The surface covered by the binder lay on a response regulatory domain-containing protein from a Candidatus Lokiarchaeota archaeon. It comprised one face of a helix, rich in leucine and methionine, together with neighbouring loops and the start of another helix. The binder was a helical miniprotein of 93 residues. All structures and effects described here were computed, and remain plausible but untested predictions.

Target sequence: MVSIFIVEDDLSLQKLYEMMISTFGFKVVGKANNGKEAIEMYNALNNKPNVILMDHRMPVQNGLDTALILLKLKKPPKIIFTSADISIRSRALAIGGLTFLEKPFTVRALHNEIIKALAKS

Starting binder sequence: SEEVEEVAERIKRLVERIVERFRDLDAEDRDRVFDRLAEIYYDVENQPSEERLEKFERIEEALEEILENPEDNPVEALIDVLEDYIAELRRSQ

Predicted structure:
Amino acid sequence: MVSIFIVEDDLSLQKLYEMMISTFGFKVVGKANNGKEAIEMYNALNNKPNVILMDHRMPVQNGLDTALILLKLKKPPKIIFTSADISIRSRALAIGGLTFLEKPFTVRALHNEIIKALAKS
Amino acid sequence: SEEVEEVAERIKRLVERIVERFRDLDAEDRDRVFDRLAEIYYDVENQPSEERLEKFERIEEALEEILENPEDNPVEALIDVLEDYIAELRRSQ
Repeated sequence: MVSIFIVEDDLSLQKLYEMMISTFGFKVVGKANNGKEAIEMYNALNNKPNVILMDHRMPVQNGLDTALILLKLKKPPKIIFTSADISIRSRALAIGGLTFLEKPFTVRALHNEIIKALAKS
Repeated sequence: SEEVEEVAERIKRLVERIVERFRDLDAEDRDRVFDRLAEIYYDVENQPSEERLEKFERIEEALEEILENPEDNPVEALIDVLEDYIAELRRSQ
């Protein structure tokens, strides 16, 4: 079963993304409201998620800084970076190990991006 | 500002209920419906303002009608209703 961890500060968007993901037959195993919380929760999960859906603009710690920390792990997660600000796309892709999904995105686009992220090794 | 934020919150909850009500659609119909619901959800989340209050109230009414008459809203009728309100949201730009 594909497992997803959502990092998004807006609780309503978290619910929307969880609903979209459930329609794919995937499971949401965690939800964090900012990057610091995301790192703490990720480290606490016994079974690490297959994919992290990571928003950029968040209080406390933004998505890019959070992704950089997580990608330094011995077995880093697959990260889909989301943002309404297309200007950060080049920075996100330059980091490597990330994919990028512009908000607003379709149900089909999210599904395809998750599959693409899982195919990367 | 309080009033528009309250309407936006009610719209988001209506979208959640519609997703739950129509969760048994086949994949193609599901994607078509949920793409439009996600667009509405995103728009009310990111652009709540007093000048959009009347449009949000109309969206709220349309979503309530869908929930009140679920047996009367086959997929194509549901899509048509959602598309009408998406067009109205975009027109306000």

The starting design had no reliable predicted pose. It served as the first parent, the best design so far, against which each variant was judged. All mutations were in the binder.

The Glu9→Tyr/Asp35→Thr variant looked like a worse binder than the parent in the prediction. It removed an acidic side chain from each of the first two helices, but neither design docked convincingly, so no contact could explain the difference.

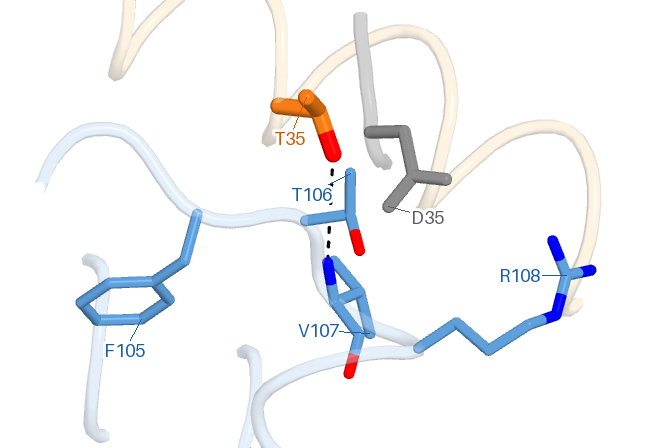
Asp35→Thr near target Phe105, Thr106 and Val107, with the old side chain gray, the new one orange and target residues blue. The close-ups each come from a single predicted structure, whose polar contacts are dashed; the discussion ignores those that don't recur across predictions.

Glu45→Leu probably impaired predicted binding. Trading a charge on the second helix for a hydrophobic group left the placement of the binder uncertain.

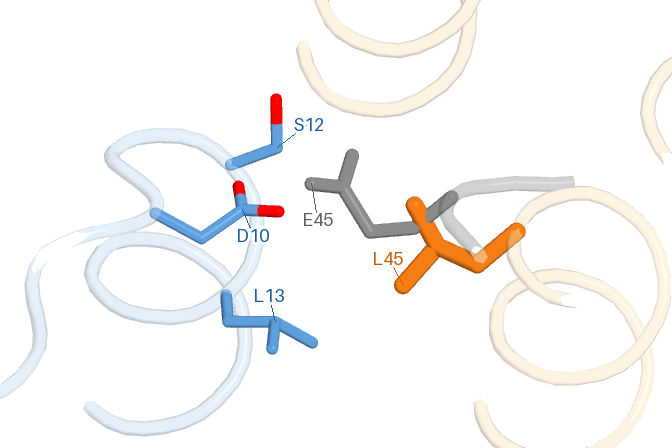
Glu45→Leu near target Asp10, Ser12 and Leu13.

With Glu16→Ile/Glu45→Ser, the modelled association seemed to deteriorate. Again two acids were removed, one from each of the first two helices, and no dependable interface emerged.

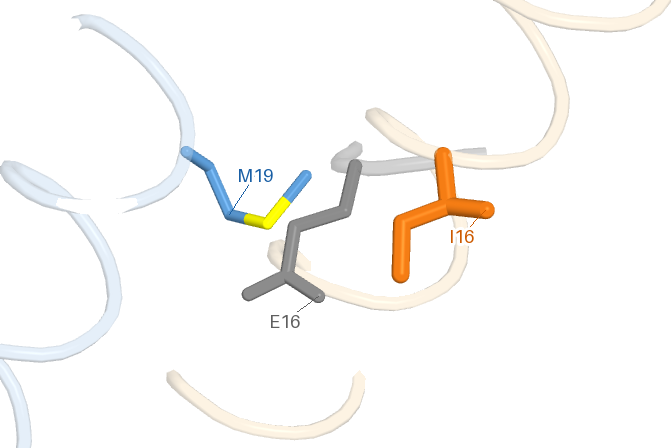
Glu16→Ile near target Met19, with the parent laid onto the variant's pose.

As a result of Phe34→Ile, predicted affinity decreased. A branched aliphatic group replaced an aromatic ring on the second helix, with no trustworthy contacts before or after.

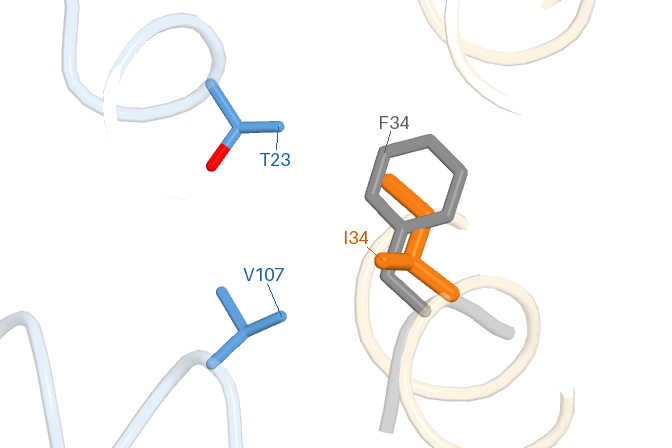
Phe34→Ile near target Thr23 and Val107.

Arg30→Met was a predicted regression from the parent. This second-helix side chain stayed long and flexible while losing its charge, and the pose remained unresolved. The starting design was still the parent.

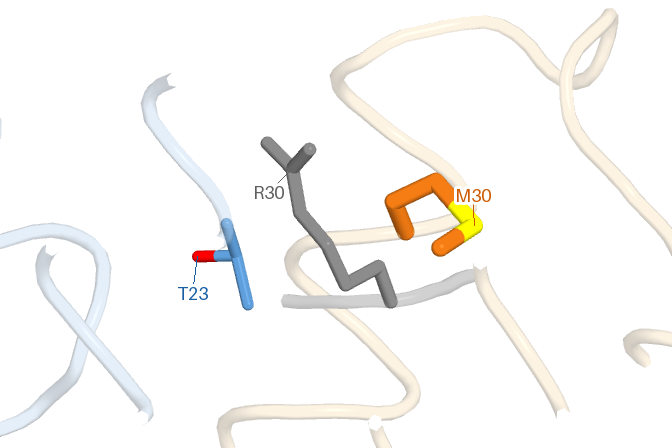
Arg30→Met near target Thr23.

The Phe34→Tyr variant looked like a better binder in the model. The binder now had a credible pose, in which Tyr34 rested against target Leu16, Met19, Met20 and Val107. A broad ring suited this hydrophobic patch, but phenylalanine had offered one too. The added hydroxyl made no identified hydrogen bond, so its advantage was unexplained. This variant became the parent.

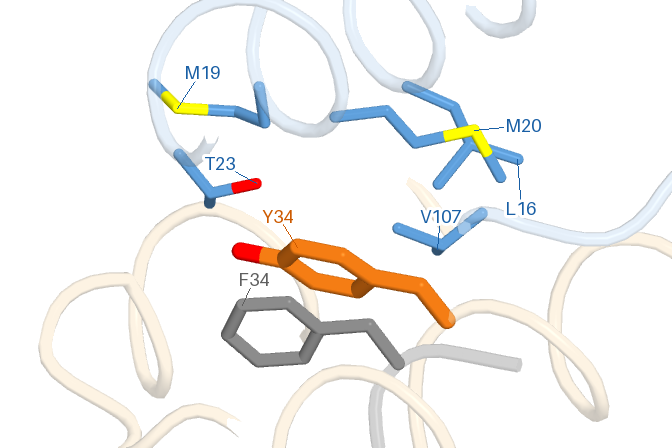
Phe34→Tyr beside target Leu16, Met19, Met20 and Val107.

Glu20→Lys probably impaired predicted binding severely. Glu20, on the binder's first helix, had lain against target Lys15 and formed a salt bridge with it. Reversing the charge presumably turned attraction into repulsion, and the pose was no longer reliable.

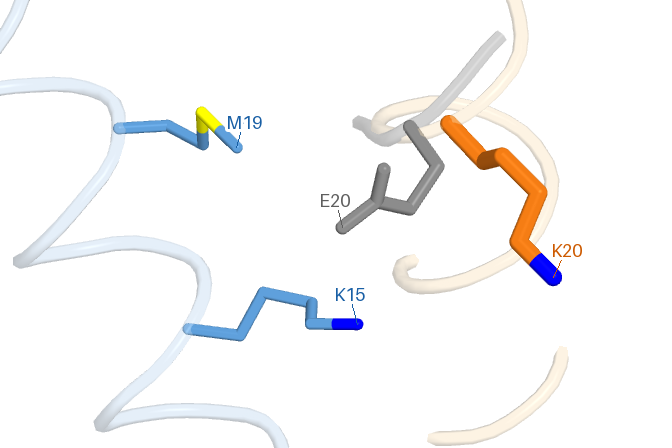
Glu20→Lys near target Lys15 and Met19, with the variant laid onto the parent's pose.

With Ala38→His/Glu50→Pro, the modelled association seemed to improve greatly. Ala38, on the second helix, had only grazed target Leu16, Met20, Pro104 and Phe105. His38 packed against all four and Tyr17, and hydrogen-bonded to Tyr17 and the backbone of Phe105. Its polar ring appeared to fill a recess while satisfying the polar groups within it.

Elsewhere, binder Tyr42 gained a hydrogen bond to target Lys103, and binder Glu45 no longer sat close to the like-charged target Asp10. Position 50, on the third helix, made no steady target contact as either residue. Histidine was thus the likelier cause, but the mutations were not tested separately, and both were carried forward.

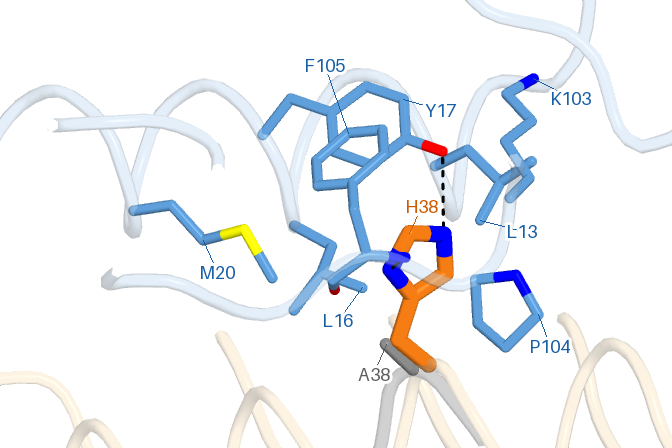
Ala38→His among target Leu16, Tyr17, Met20, Pro104 and Phe105.

As a result of Asp35→Ile/His38→Phe, predicted affinity fell sharply. Binder Asp35 had packed against target Thr106 and hydrogen-bonded to the backbone of Val107. Neither new side chain could form hydrogen bonds, and the binder lost its defined pose. Stripping polar partners from this loop was a plausible cause, though the blame could not be divided.

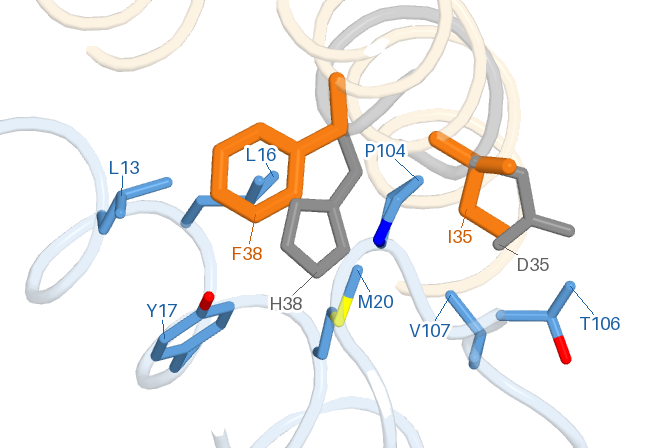
Asp35→Ile/His38→Phe near target Tyr17, Pro104, Thr106 and Val107, with the variant laid onto the parent's pose.

Lys12→Thr/Glu20→Trp was a large predicted regression. The pose shifted, and binder position 12, on the first helix, went from brushing target Ser12 to brushing Leu16, Met20 and Val107. Trp20 found no steady partner to replace the salt bridge to target Lys15. Binder Glu16 also came away from target Ser12 and Lys15, and binder Val19 from target Met19.

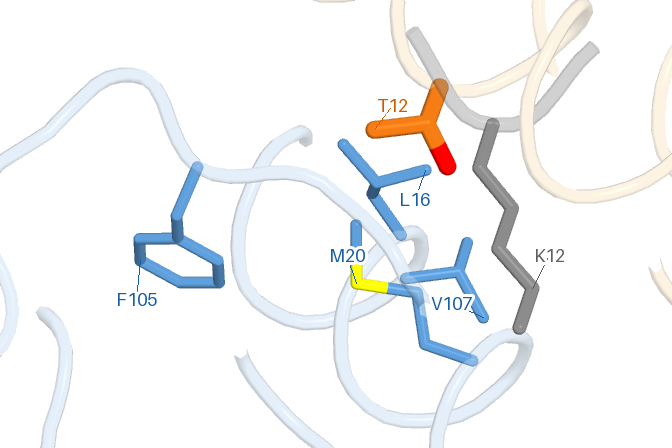
Lys12→Thr near target Leu16, Met20 and Val107, with the parent laid onto the variant's pose.

The Glu20→Trp variant, with binder Lys12 retained, looked like a worse binder in the prediction. The indole packed against target Met19, but the salt bridge was gone. Binder Tyr42 lost its packing with target Leu13 and its hydrogen bond to Lys103, while binder Glu45 again approached target Asp10. The new hydrophobic contact apparently did not repay these losses. The milder decline suggested that Lys12→Thr had added to the harm in the double mutant.

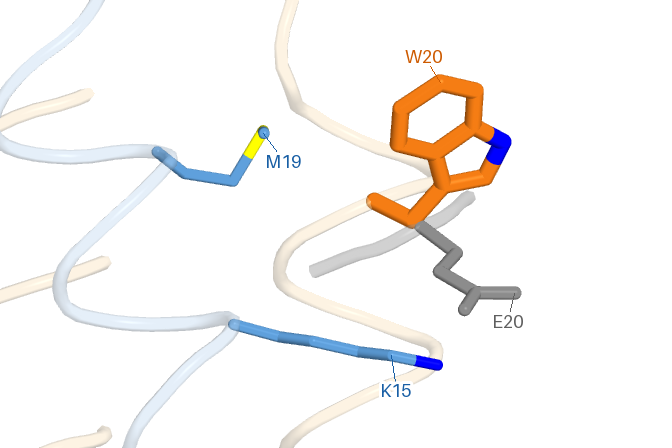
Glu20→Trp beside target Lys15 and Met19.

Val19→Arg probably did great damage to predicted binding. Val19, on the binder's first helix, had nestled against target Lys15, Leu16 and Met19, whereas the variant had no credible pose. A long, charged side chain was presumably a poor fit for a largely nonpolar site bordered by a lysine.

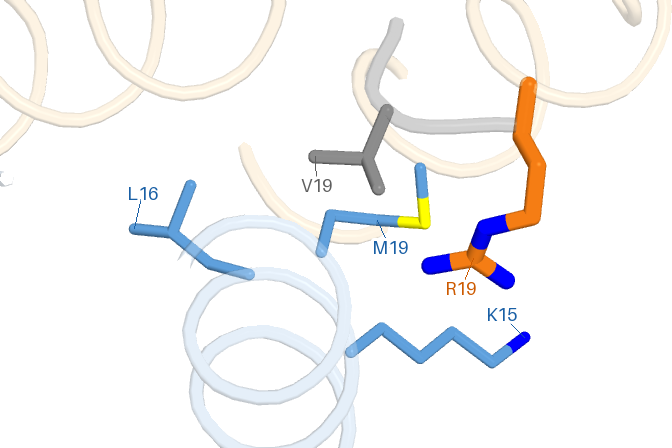
Val19→Arg near target Lys15, Leu16 and Met19, with the variant laid onto the parent's pose.

With Lys12→Asp, the modelled association seemed to deteriorate badly, and no reliable pose remained. Binder Lys12 had made only glancing contact with target Ser12, too little to explain the effect. Target Asp10 lay nearby, however, so a positive charge may have helped here and a negative one been repelled.

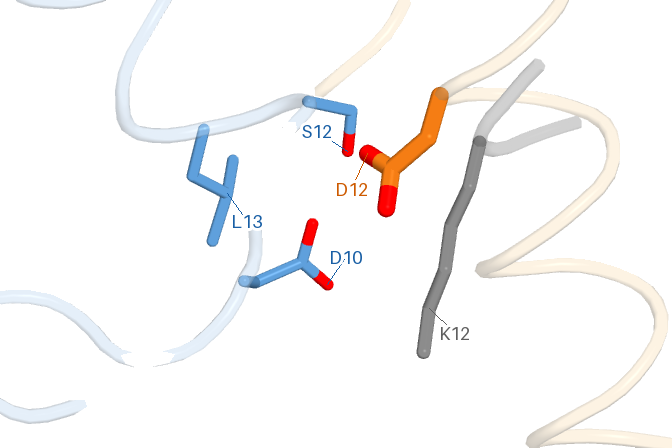
Lys12→Asp near target Asp10, Ser12 and Leu13, with the variant laid onto the parent's pose.

As a result of Tyr34→Leu/Tyr41→Arg, predicted affinity decreased steeply. Leu34 kept contact with target Met19, Met20 and Val107 but did not reach Leu16. On the same helix, Tyr41 had packed against target Asp10 and Leu13 and hydrogen-bonded to Asp10. Arg41 still touched Leu13, and formed a salt bridge with Asp10 and a hydrogen bond to target Ser12.

Binder Lys12 also settled against target Ser12, while binder Glu45 moved close to target Asp10. The new polar contacts apparently could not offset this repulsion and the loss of two rings, although neither mutation was tested alone.

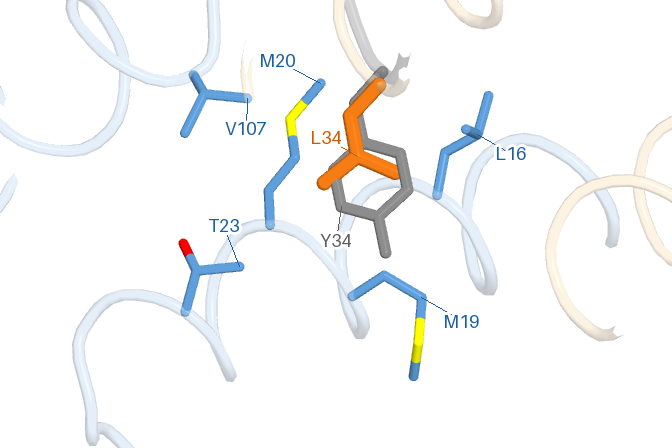
Tyr34→Leu beside target Leu16, Met19, Met20 and Val107.

Arg23→Lys/Asp35→Glu was a large predicted step back from the parent, although both mutations preserved charge. Position 23, in a binder loop, skimmed target Met19 either way. Glu35 retained the packing with target Thr106 and the backbone hydrogen bond to Val107, and now packed against Val107 too, while binder Tyr34 lost contact with that valine. The longer acid may have displaced the ring, but so small a change did not fully explain the outcome.

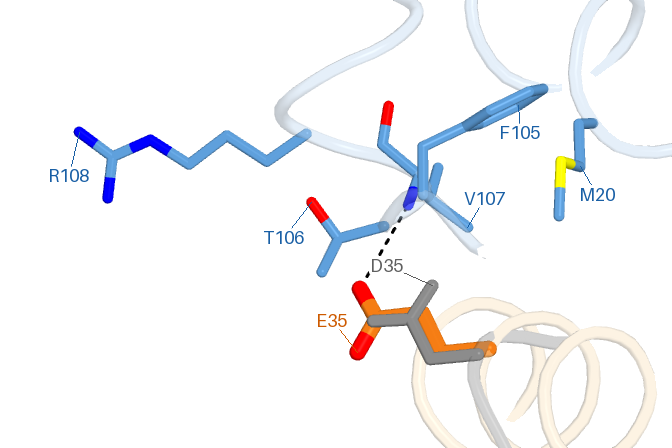
Asp35→Glu beside target Phe105, Thr106 and Val107.

The His38→Pro variant looked like a far worse binder in the model, with no dependable pose. Proline could supply neither the histidine's reach into the recess nor its hydrogen bonds to target Tyr17 and Phe105. It also tends to disrupt a helix when placed in the middle of one, so the cost may have been partly structural.

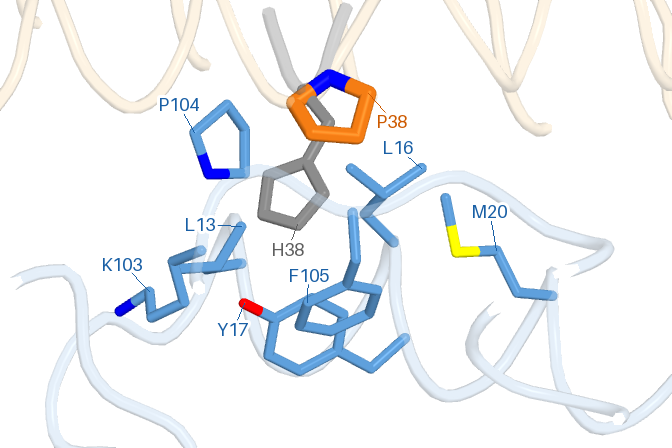
His38→Pro near target Tyr17, Met20, Pro104 and Phe105, with the variant laid onto the parent's pose.

Phe56→Leu probably improved predicted binding greatly. Neither side chain at this third-helix position made steady contact with the target, and the only contact gained was packing between binder Lys12 and target Ser12. The smaller residue may have adjusted how the binder's helices sat together, but the contacts left the size of the gain unexplained. This variant became the parent.

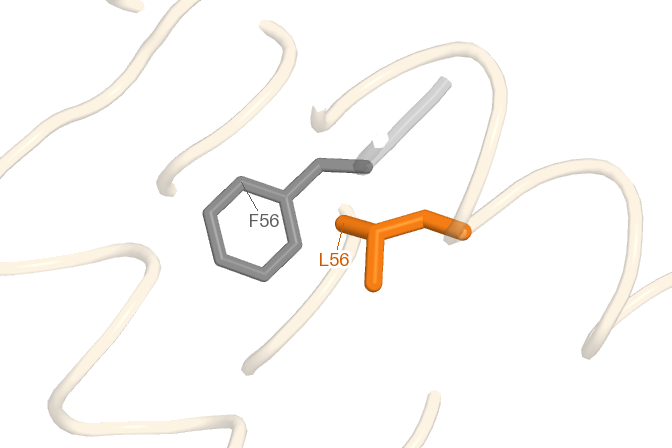
Phe56→Leu, with no target residue close enough to be drawn.

With Glu20→Leu, the modelled association seemed to deteriorate markedly. In this parent, binder Glu20 only grazed target Lys15 and Met19, and Leu20 made no steady contact. The pose shifted, drawing binder Val15 and Glu16 off target Ser12, and binder Val19 off target Lys15. Since lysine, tryptophan and leucine had all fared worse here, the acid may have helped orient the first helix even without a persistent salt bridge.

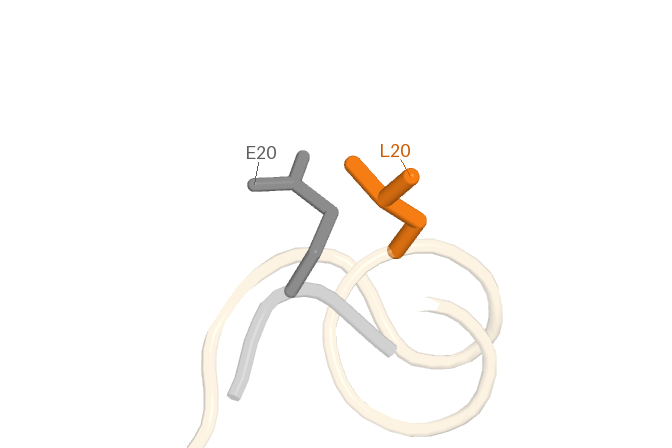
Glu20→Leu, with the parent laid onto the variant's pose and no target residue close enough to be drawn.

The best design overall carried Phe34→Tyr/Ala38→His/Glu50→Pro/Phe56→Leu. It was predicted to bind far better than the starting design, through a confidently modelled interface.

Final binder sequence: SEEVEEVAERIKRLVERIVERFRDLDAEDRDRVYDRLHEIYYDVENQPSPERLEKLERIEEALEEILENPEDNPVEALIDVLEDYIAELRRSQ

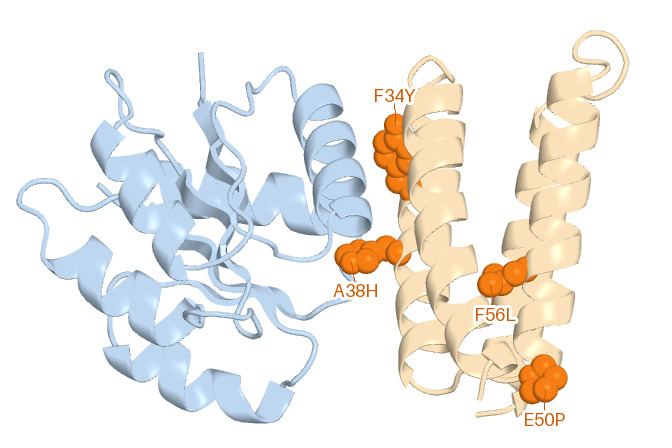
The final complex, with the target pale blue, the binder pale orange and side chains differing from the start shown as orange spheres.

The predictions favored an interface carried by the binder's second helix. Tyrosine at position 34 covered target Leu16, Met19, Met20 and Val107. A short acid at 35 and histidine at 38 hydrogen-bonded to the backbone of target Val107 and Phe105, respectively, with the histidine also engaging Tyr17. Tyrosines at 41 and 42 both packed against target Leu13, the former hydrogen-bonding to Asp10 and the latter to Lys103.

On the first helix, the predictions favored a compact hydrophobic residue at 19, an acid at 20 near target Lys15, and lysine at 12, which formed a salt bridge with target Asp10 in the final model. Away from the interface, leucine was preferred to phenylalanine at 56, while the contribution of proline at 50 remained unknown.

The models argued against reversing the charge at binder positions 12 or 20, putting hydrophobic residues at 20, and placing arginine at 19 or proline at 38. With less certainty, since these mutations came in pairs, they also disfavored making 35 and 38 nonpolar, lengthening the acid at 35, and giving up the rings at 34 and 41.